A nanobody against a CoA-binding domain-containing protein

The starting design is a 120-residue nanobody that lies against a CoA-binding domain-containing protein, mainly through its CDR3 loop. Every structure here is a model of target and binder together, and every binding outcome is a prediction from such models, not a measurement.

Target sequence: MSILVNKFSKIIVQGFTGKEGSFHSKKMISYGTPIIGGVTPGKGGKTHLGKPVFNTVEEAVKKLNANVSIIFVPPMFAYDAIIESIDSGIKIIVCITEGIPISDMLKIKNYINFKKK

Starting nanobody: DVQLVESGGGLVQAGGSLGLSCAASGTVTSINIMGWYRQAPGKQREMVATSSSGGSTNYADSAKGRFTISRDNAKNTVYLQMNSLKPEDTAVYYCNYVSLVIELKDFLYWGQGTQVTVSS

Numbering runs sequentially along each chain, not by an antibody scheme. In CDR3, binder L100 and I102 form backbone hydrogen bonds with C95 and I93 of a target strand, and their side chains rest on target C95 and I82. Binder L104 meets target I86 and K91, while binder F107 and L108 cover the target helix from I102 to I112. Outside CDR3, framework Y37 touches target I102, CDR2 S56 hydrogen-bonds to target E98, and CDR1 S30 and I31 reach target S2 and I3. Each mutant is compared with the parent sequence, the best design up to that point.

We begin with S to G at position 30, S to H at 56, L to V at 100 and D to S at 106, and the predicted effect on binding is strongly unfavorable. The mutant cannot be placed reliably on the target. Binder S30 and S56 supplied hydrogen bonds and L100 lay against target C95, so several supports change at once and we cannot single one out.

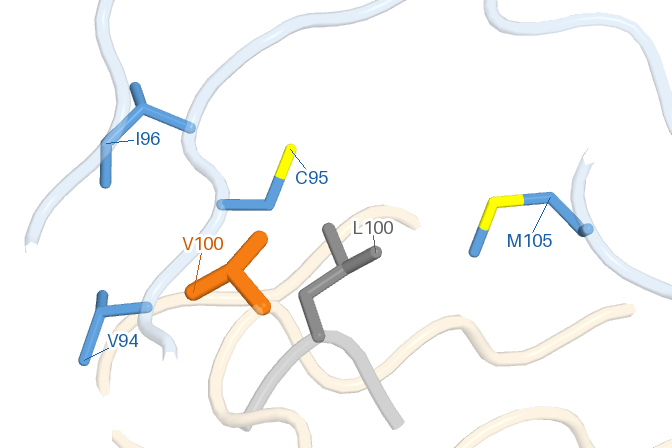
L to V at binder position 100 near target V94, C95, I96 and M105, with the old side chain gray, the new one orange and target residues blue. Only one of the repeated predictions is pictured each time, with dashes for its possible hydrogen bonds; the text counts only contacts that most of the models share.

The mutant with I to T at position 33, V to I at 101, L to P at 104 and L to D at 108 is predicted to underperform the parent sequence badly. Its placement is also uncertain. Proline restricts the backbone where binder L104 met target I86, and aspartate brings charge to where binder L108 covered target I102, M105 and L106. Either could be costly.

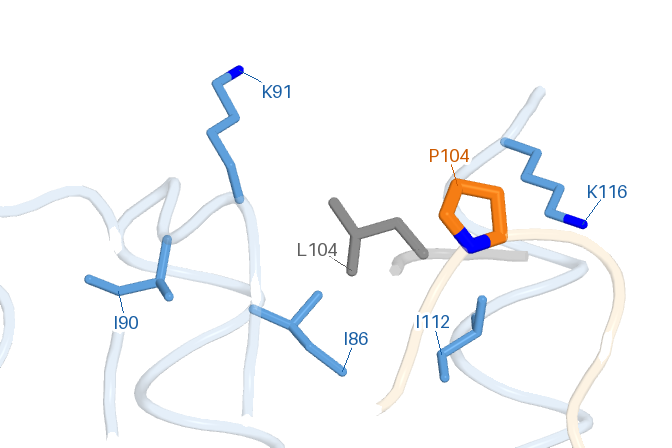
L to P at binder position 104, with target I86, I90, K91, I112 and K116.

With G to R at position 54, predicted binding improves. This CDR2 glycine had no lasting contact, whereas the arginine hydrogen-bonds to the backbone of target I96. A long side chain with hydrogen-bond donors at its tip seems to suit this loop, which also carries the acidic target E98. R54 joins the parent sequence.

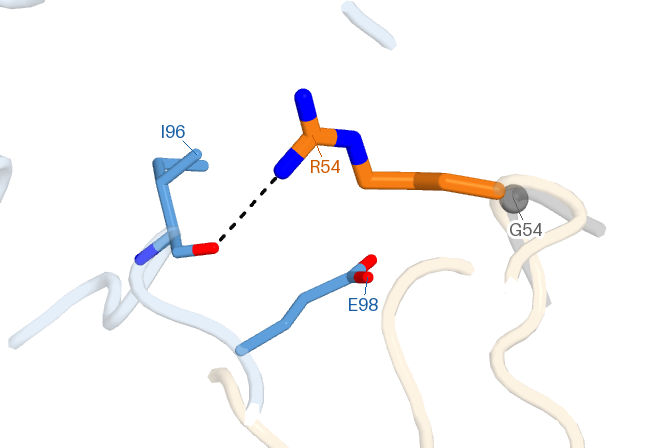
G to R at binder position 54, with target I96 and E98.

For S to L at position 52, L to W at 100, D to L at 106 and F to A at 107, the computed verdict is strongly unfavorable. No dependable binding arrangement emerges. Leucine cannot replace the hydrogen bond from binder S52 to target E98, tryptophan may crowd target C95, and alanine removes the ring that covered target M105, I108, K109 and I112. These possible costs cannot be separated.

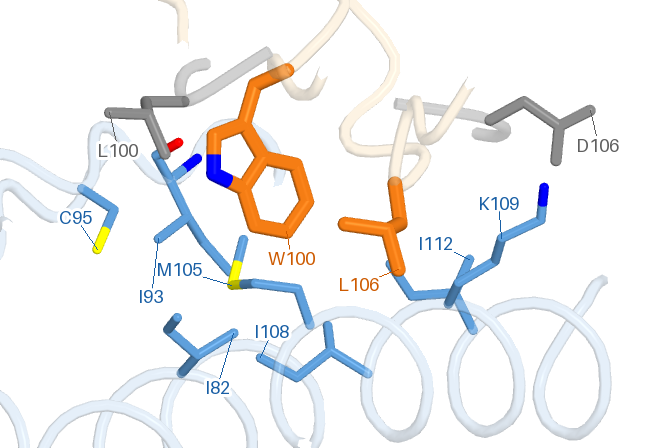
L to W at binder position 100 and D to L at 106, laid onto the parent's pose, with target I82, C95, M105 and K109.

The mutant with S to D at position 30, V to M at 101, I to V at 102 and E to R at 103 falls far below the parent sequence in predicted binding. The model cannot settle on a pose. Three mutations fall in the CDR3 stretch that runs beside target I92 and I93, so disturbed strand pairing is a plausible cause.

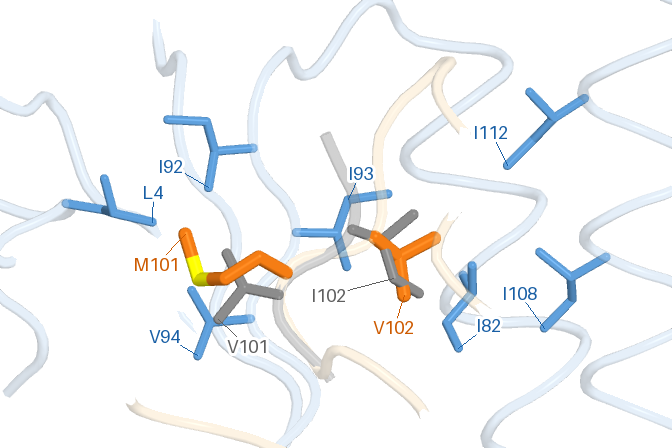
I to V at binder position 102 and V to M at 101, with target I82, I92, I93 and V94.

With S to Y at position 52, predicted binding stays about the same. The serine's hydrogen bond to target E98 gives way to a ring lying along target E98, G99 and I100 and a hydrogen bond to the I100 backbone. Binder I33, R54 and G55 also gain contacts, but binder L108 loses its hold on target I102 and K109. Gains and losses may cancel, and the parent sequence stands.

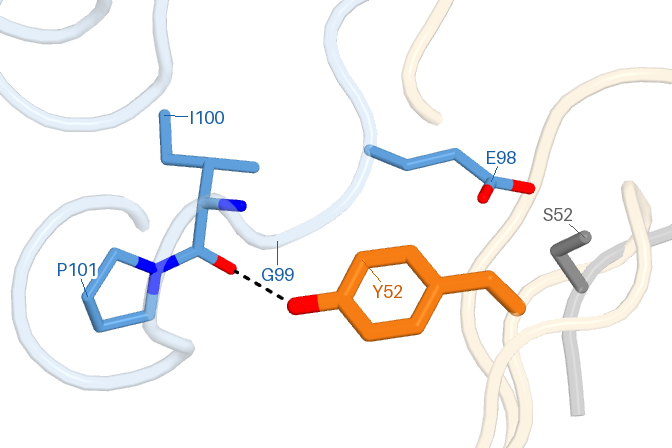
S to Y at binder position 52, with target E98, G99, I100 and P101.

For S to A at position 30, the predicted effect is neutral. In this parent the CDR1 serine only grazes target S2 and I3, and alanine still brushes I3, while binder R54 gains contact with target E98. The hydroxyl appears dispensable, but the mutation is not kept.

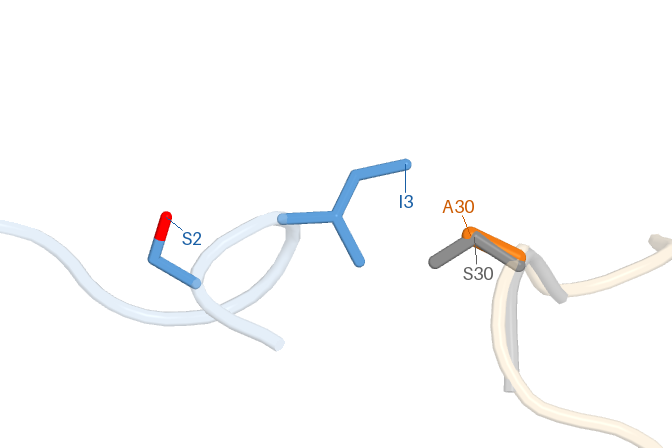
S to A at binder position 30, with target S2 and I3.

The mutant with V to I at position 28, I to T at 33, R to G at 54 and V to R at 98 is expected to underperform the parent sequence. Binder R98 reaches target M105 and the T97 backbone, and binder W110 meets target I102. However, binder L108 leaves target I102, and CDR2 loses its hydrogen bonds to target I96 and E98. Undoing the helpful R54 probably contributes.

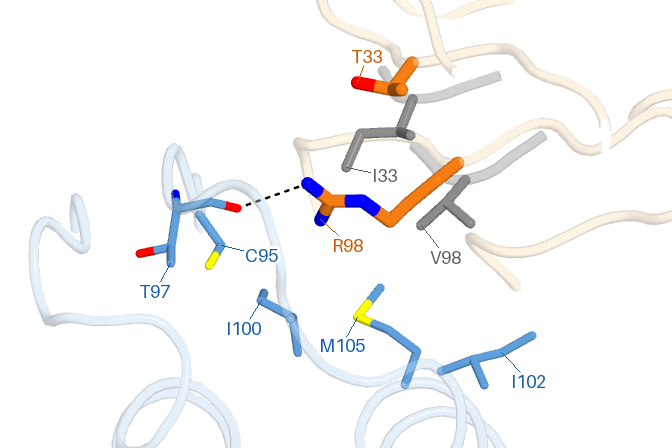
V to R at binder position 98 and I to T at 33, with target T97, I100, I102 and M105.

With I to L at position 31, S to D at 99, K to S at 105 and L to I at 108, predicted binding improves. Binder L31 trades target I3 for light contact with V94 to I96, binder D99 has no stable partner, and binder S105 skims target I112 and K116. Binder I108 sits against target M105, L106 and K109, without leucine's backbone hydrogen bond or its contact with target I102. Binder I102 also leaves target I82. These contacts do not explain the gain, though removing a lysine near target K116 might ease repulsion. All four mutations are carried forward.

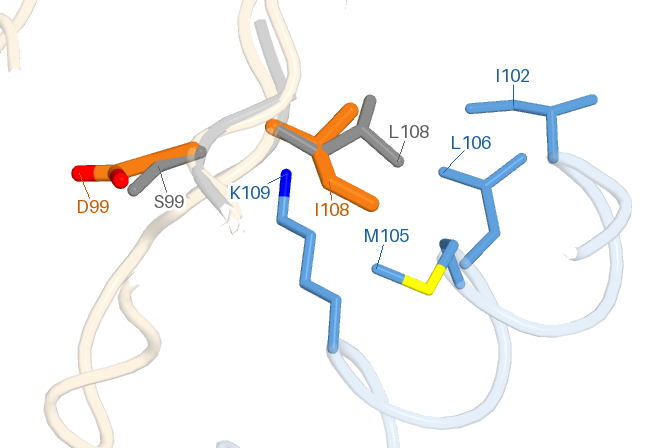
L to I at binder position 108 and S to D at 99, with target I102, M105, L106 and K109.

For R to Y at position 54, the computed effect is unfavorable. In this parent, the arginine both hydrogen-bonds to the target I96 backbone and forms a salt bridge with target E98. Tyrosine keeps the hydrogen bond and leans on both residues, and binder L104 gains a backbone hydrogen bond to target K116. Tyrosine is uncharged, however, which suggests that the salt bridge is worth more than these additions.

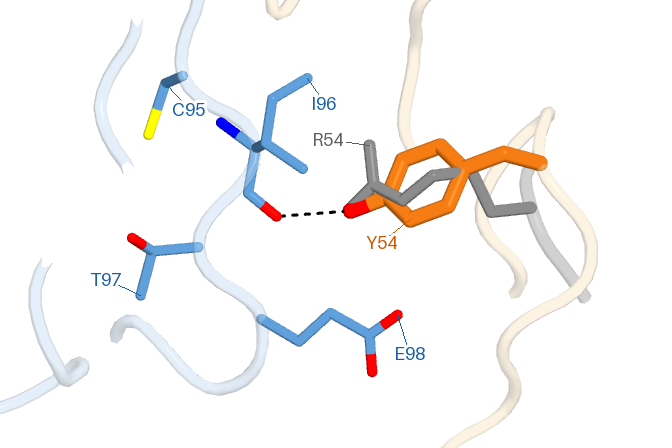
R to Y at binder position 54, with target C95, I96, T97 and E98.

The mutant with S to Y at position 52, now made in the updated parent sequence, outperforms it in predicted binding. In place of the serine's hydrogen bond to target E98, the ring rests on E98 and the tyrosine hydrogen-bonds to the target G99 backbone. This time nothing is lost elsewhere, perhaps because position 108 now holds isoleucine. A mutation's value can depend on its background, and Y52 is kept.

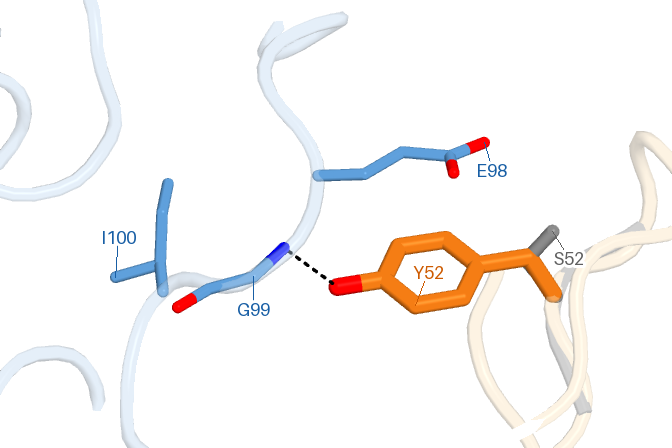
S to Y at binder position 52, with target E98, G99 and I100.

With L to M at position 100, I to W at 102, L to W at 104 and F to E at 107, predicted binding deteriorates sharply. The complex has no trustworthy pose. All four positions belong to the hydrophobic face of CDR3. The tryptophans may be too bulky, and glutamate is a poor chemical match for target M105, I108 and I112.

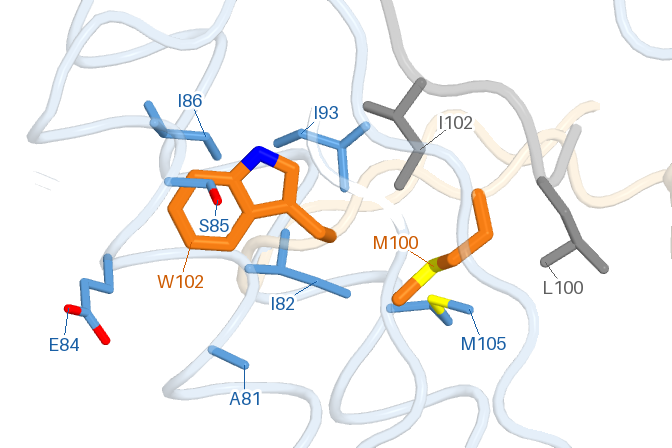
L to M at binder position 100 and I to W at 102, laid onto the parent's pose, with target I82, I86, I93 and M105.

For L to F at position 31, R to H at 54, I to R at 102 and I to L at 108, the prediction is strongly unfavorable. Again the binder cannot be positioned with confidence. Histidine probably gives up the salt bridge to target E98, and arginine at 102 brings charge beside target I93. Leucine at 108 was accommodated in earlier parents, making it a less likely culprit.

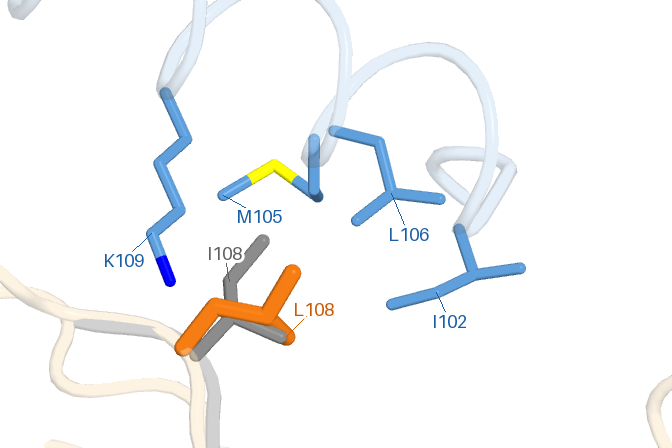
I to L at binder position 108, with target I102, M105, L106 and K109.

The mutant with V to K at position 101 is predicted to underperform the parent sequence by a wide margin. Valine made only faint contact with target I92 and I93. Lysine presses against I92, but the whole pose shifts and binder L100 loses its side-chain contact with target C95. A long, charged residue apparently fits poorly on this nonpolar strand, so even a lightly contacting position can be restrictive.

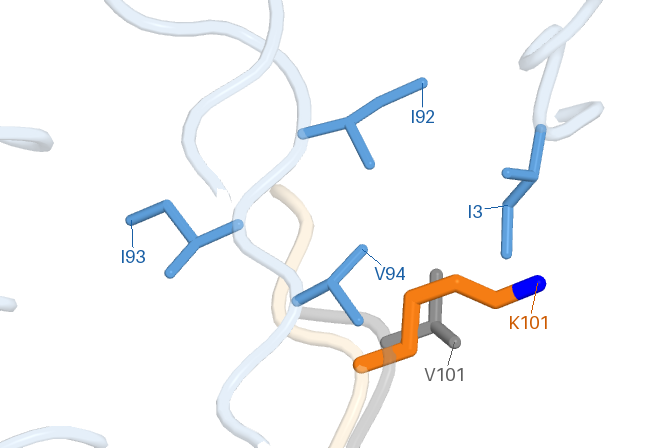
V to K at binder position 101, with target I3, I92, I93 and V94.

With L to G at position 100, predicted binding deteriorates greatly. The backbone hydrogen bond to target C95 survives, but the side-chain contact disappears and binder F107 lets go of target I112. Binder Y52 moves its hydrogen bond from target G99 to I100, and binder I33 gains target I102. Backbone pairing alone seems insufficient, and leucine probably both fills space and steadies the loop.

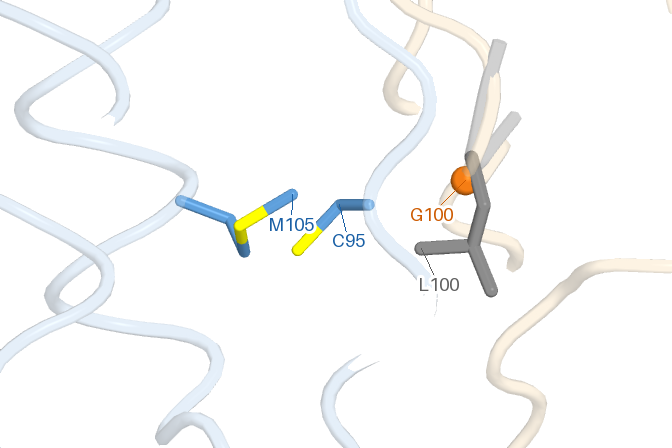
L to G at binder position 100, with target C95 and M105.

For T to D at position 29, the computed effect is neutral. Neither residue engages the target consistently at this CDR1 position, which may be why the added charge is tolerated. The parent keeps T29.

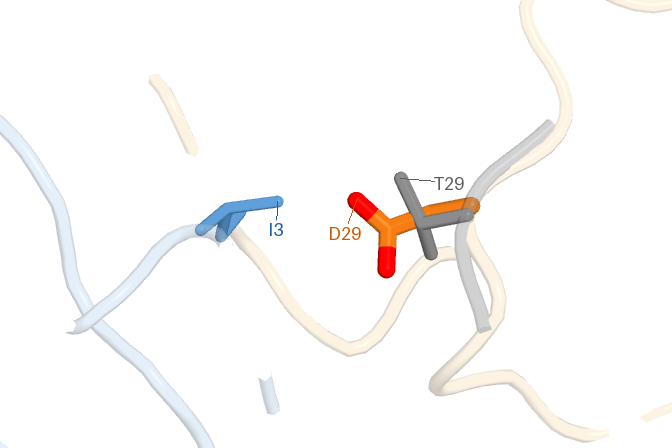
T to D at binder position 29, with target I3.

The mutant with V to I at position 28 parallels the parent sequence in predicted binding. Both side chains stay clear of the target, so the extra carbon has nothing there to meet. The parent keeps V28.

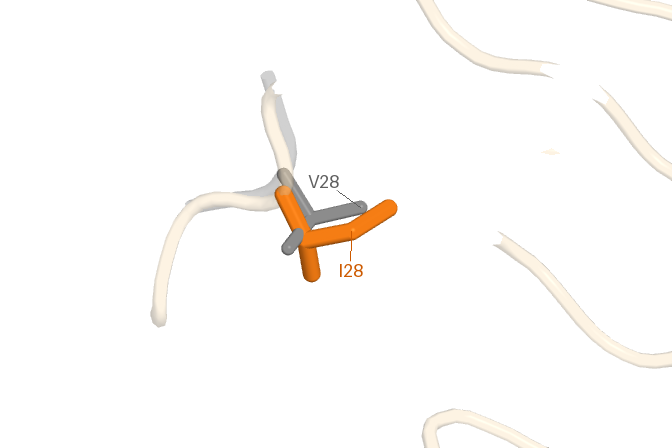
V to I at binder position 28, with no target residue close enough to draw.

The best design overall carries L31, Y52, R54, D99, S105 and I108. It has a confidently modeled interface and is predicted to bind far better than the starting design.

Final nanobody: DVQLVESGGGLVQAGGSLGLSCAASGTVTSLNIMGWYRQAPGKQREMVATSYSRGSTNYADSAKGRFTISRDNAKNTVYLQMNSLKPEDTAVYYCNYVDLVIELSDFIYWGQGTQVTVSS

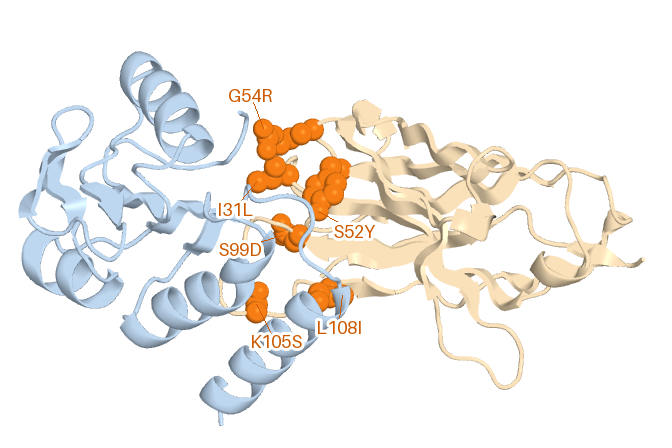
The whole final complex, with the target pale blue, the binder pale orange and side chains that differ from the start as orange spheres.

For this target, the predictions favor a hydrophobic CDR3 that pairs with the strand at target I93 and C95 and covers the neighboring helices. Binder position 100 needs a side chain such as leucine, and 101 does best as the small, nonpolar valine. Binder I102, L104, F107 and I108 complete this face, with E103 against target I92 and framework Y37 against target I102, although none of these is tested alone. Around target E98, the predictions favor a positively charged arginine at binder position 54 and, in the later background, tyrosine at 52, alongside the hydrogen-bonding S56.

They disfavor glycine at binder position 100, lysine at 101, loss of the charge at 54, and combinations that put proline, charge or tryptophan into the hydrophobic face of CDR3. CDR1 positions 28 to 30 tolerate the single mutations tried, but offer no predicted gain.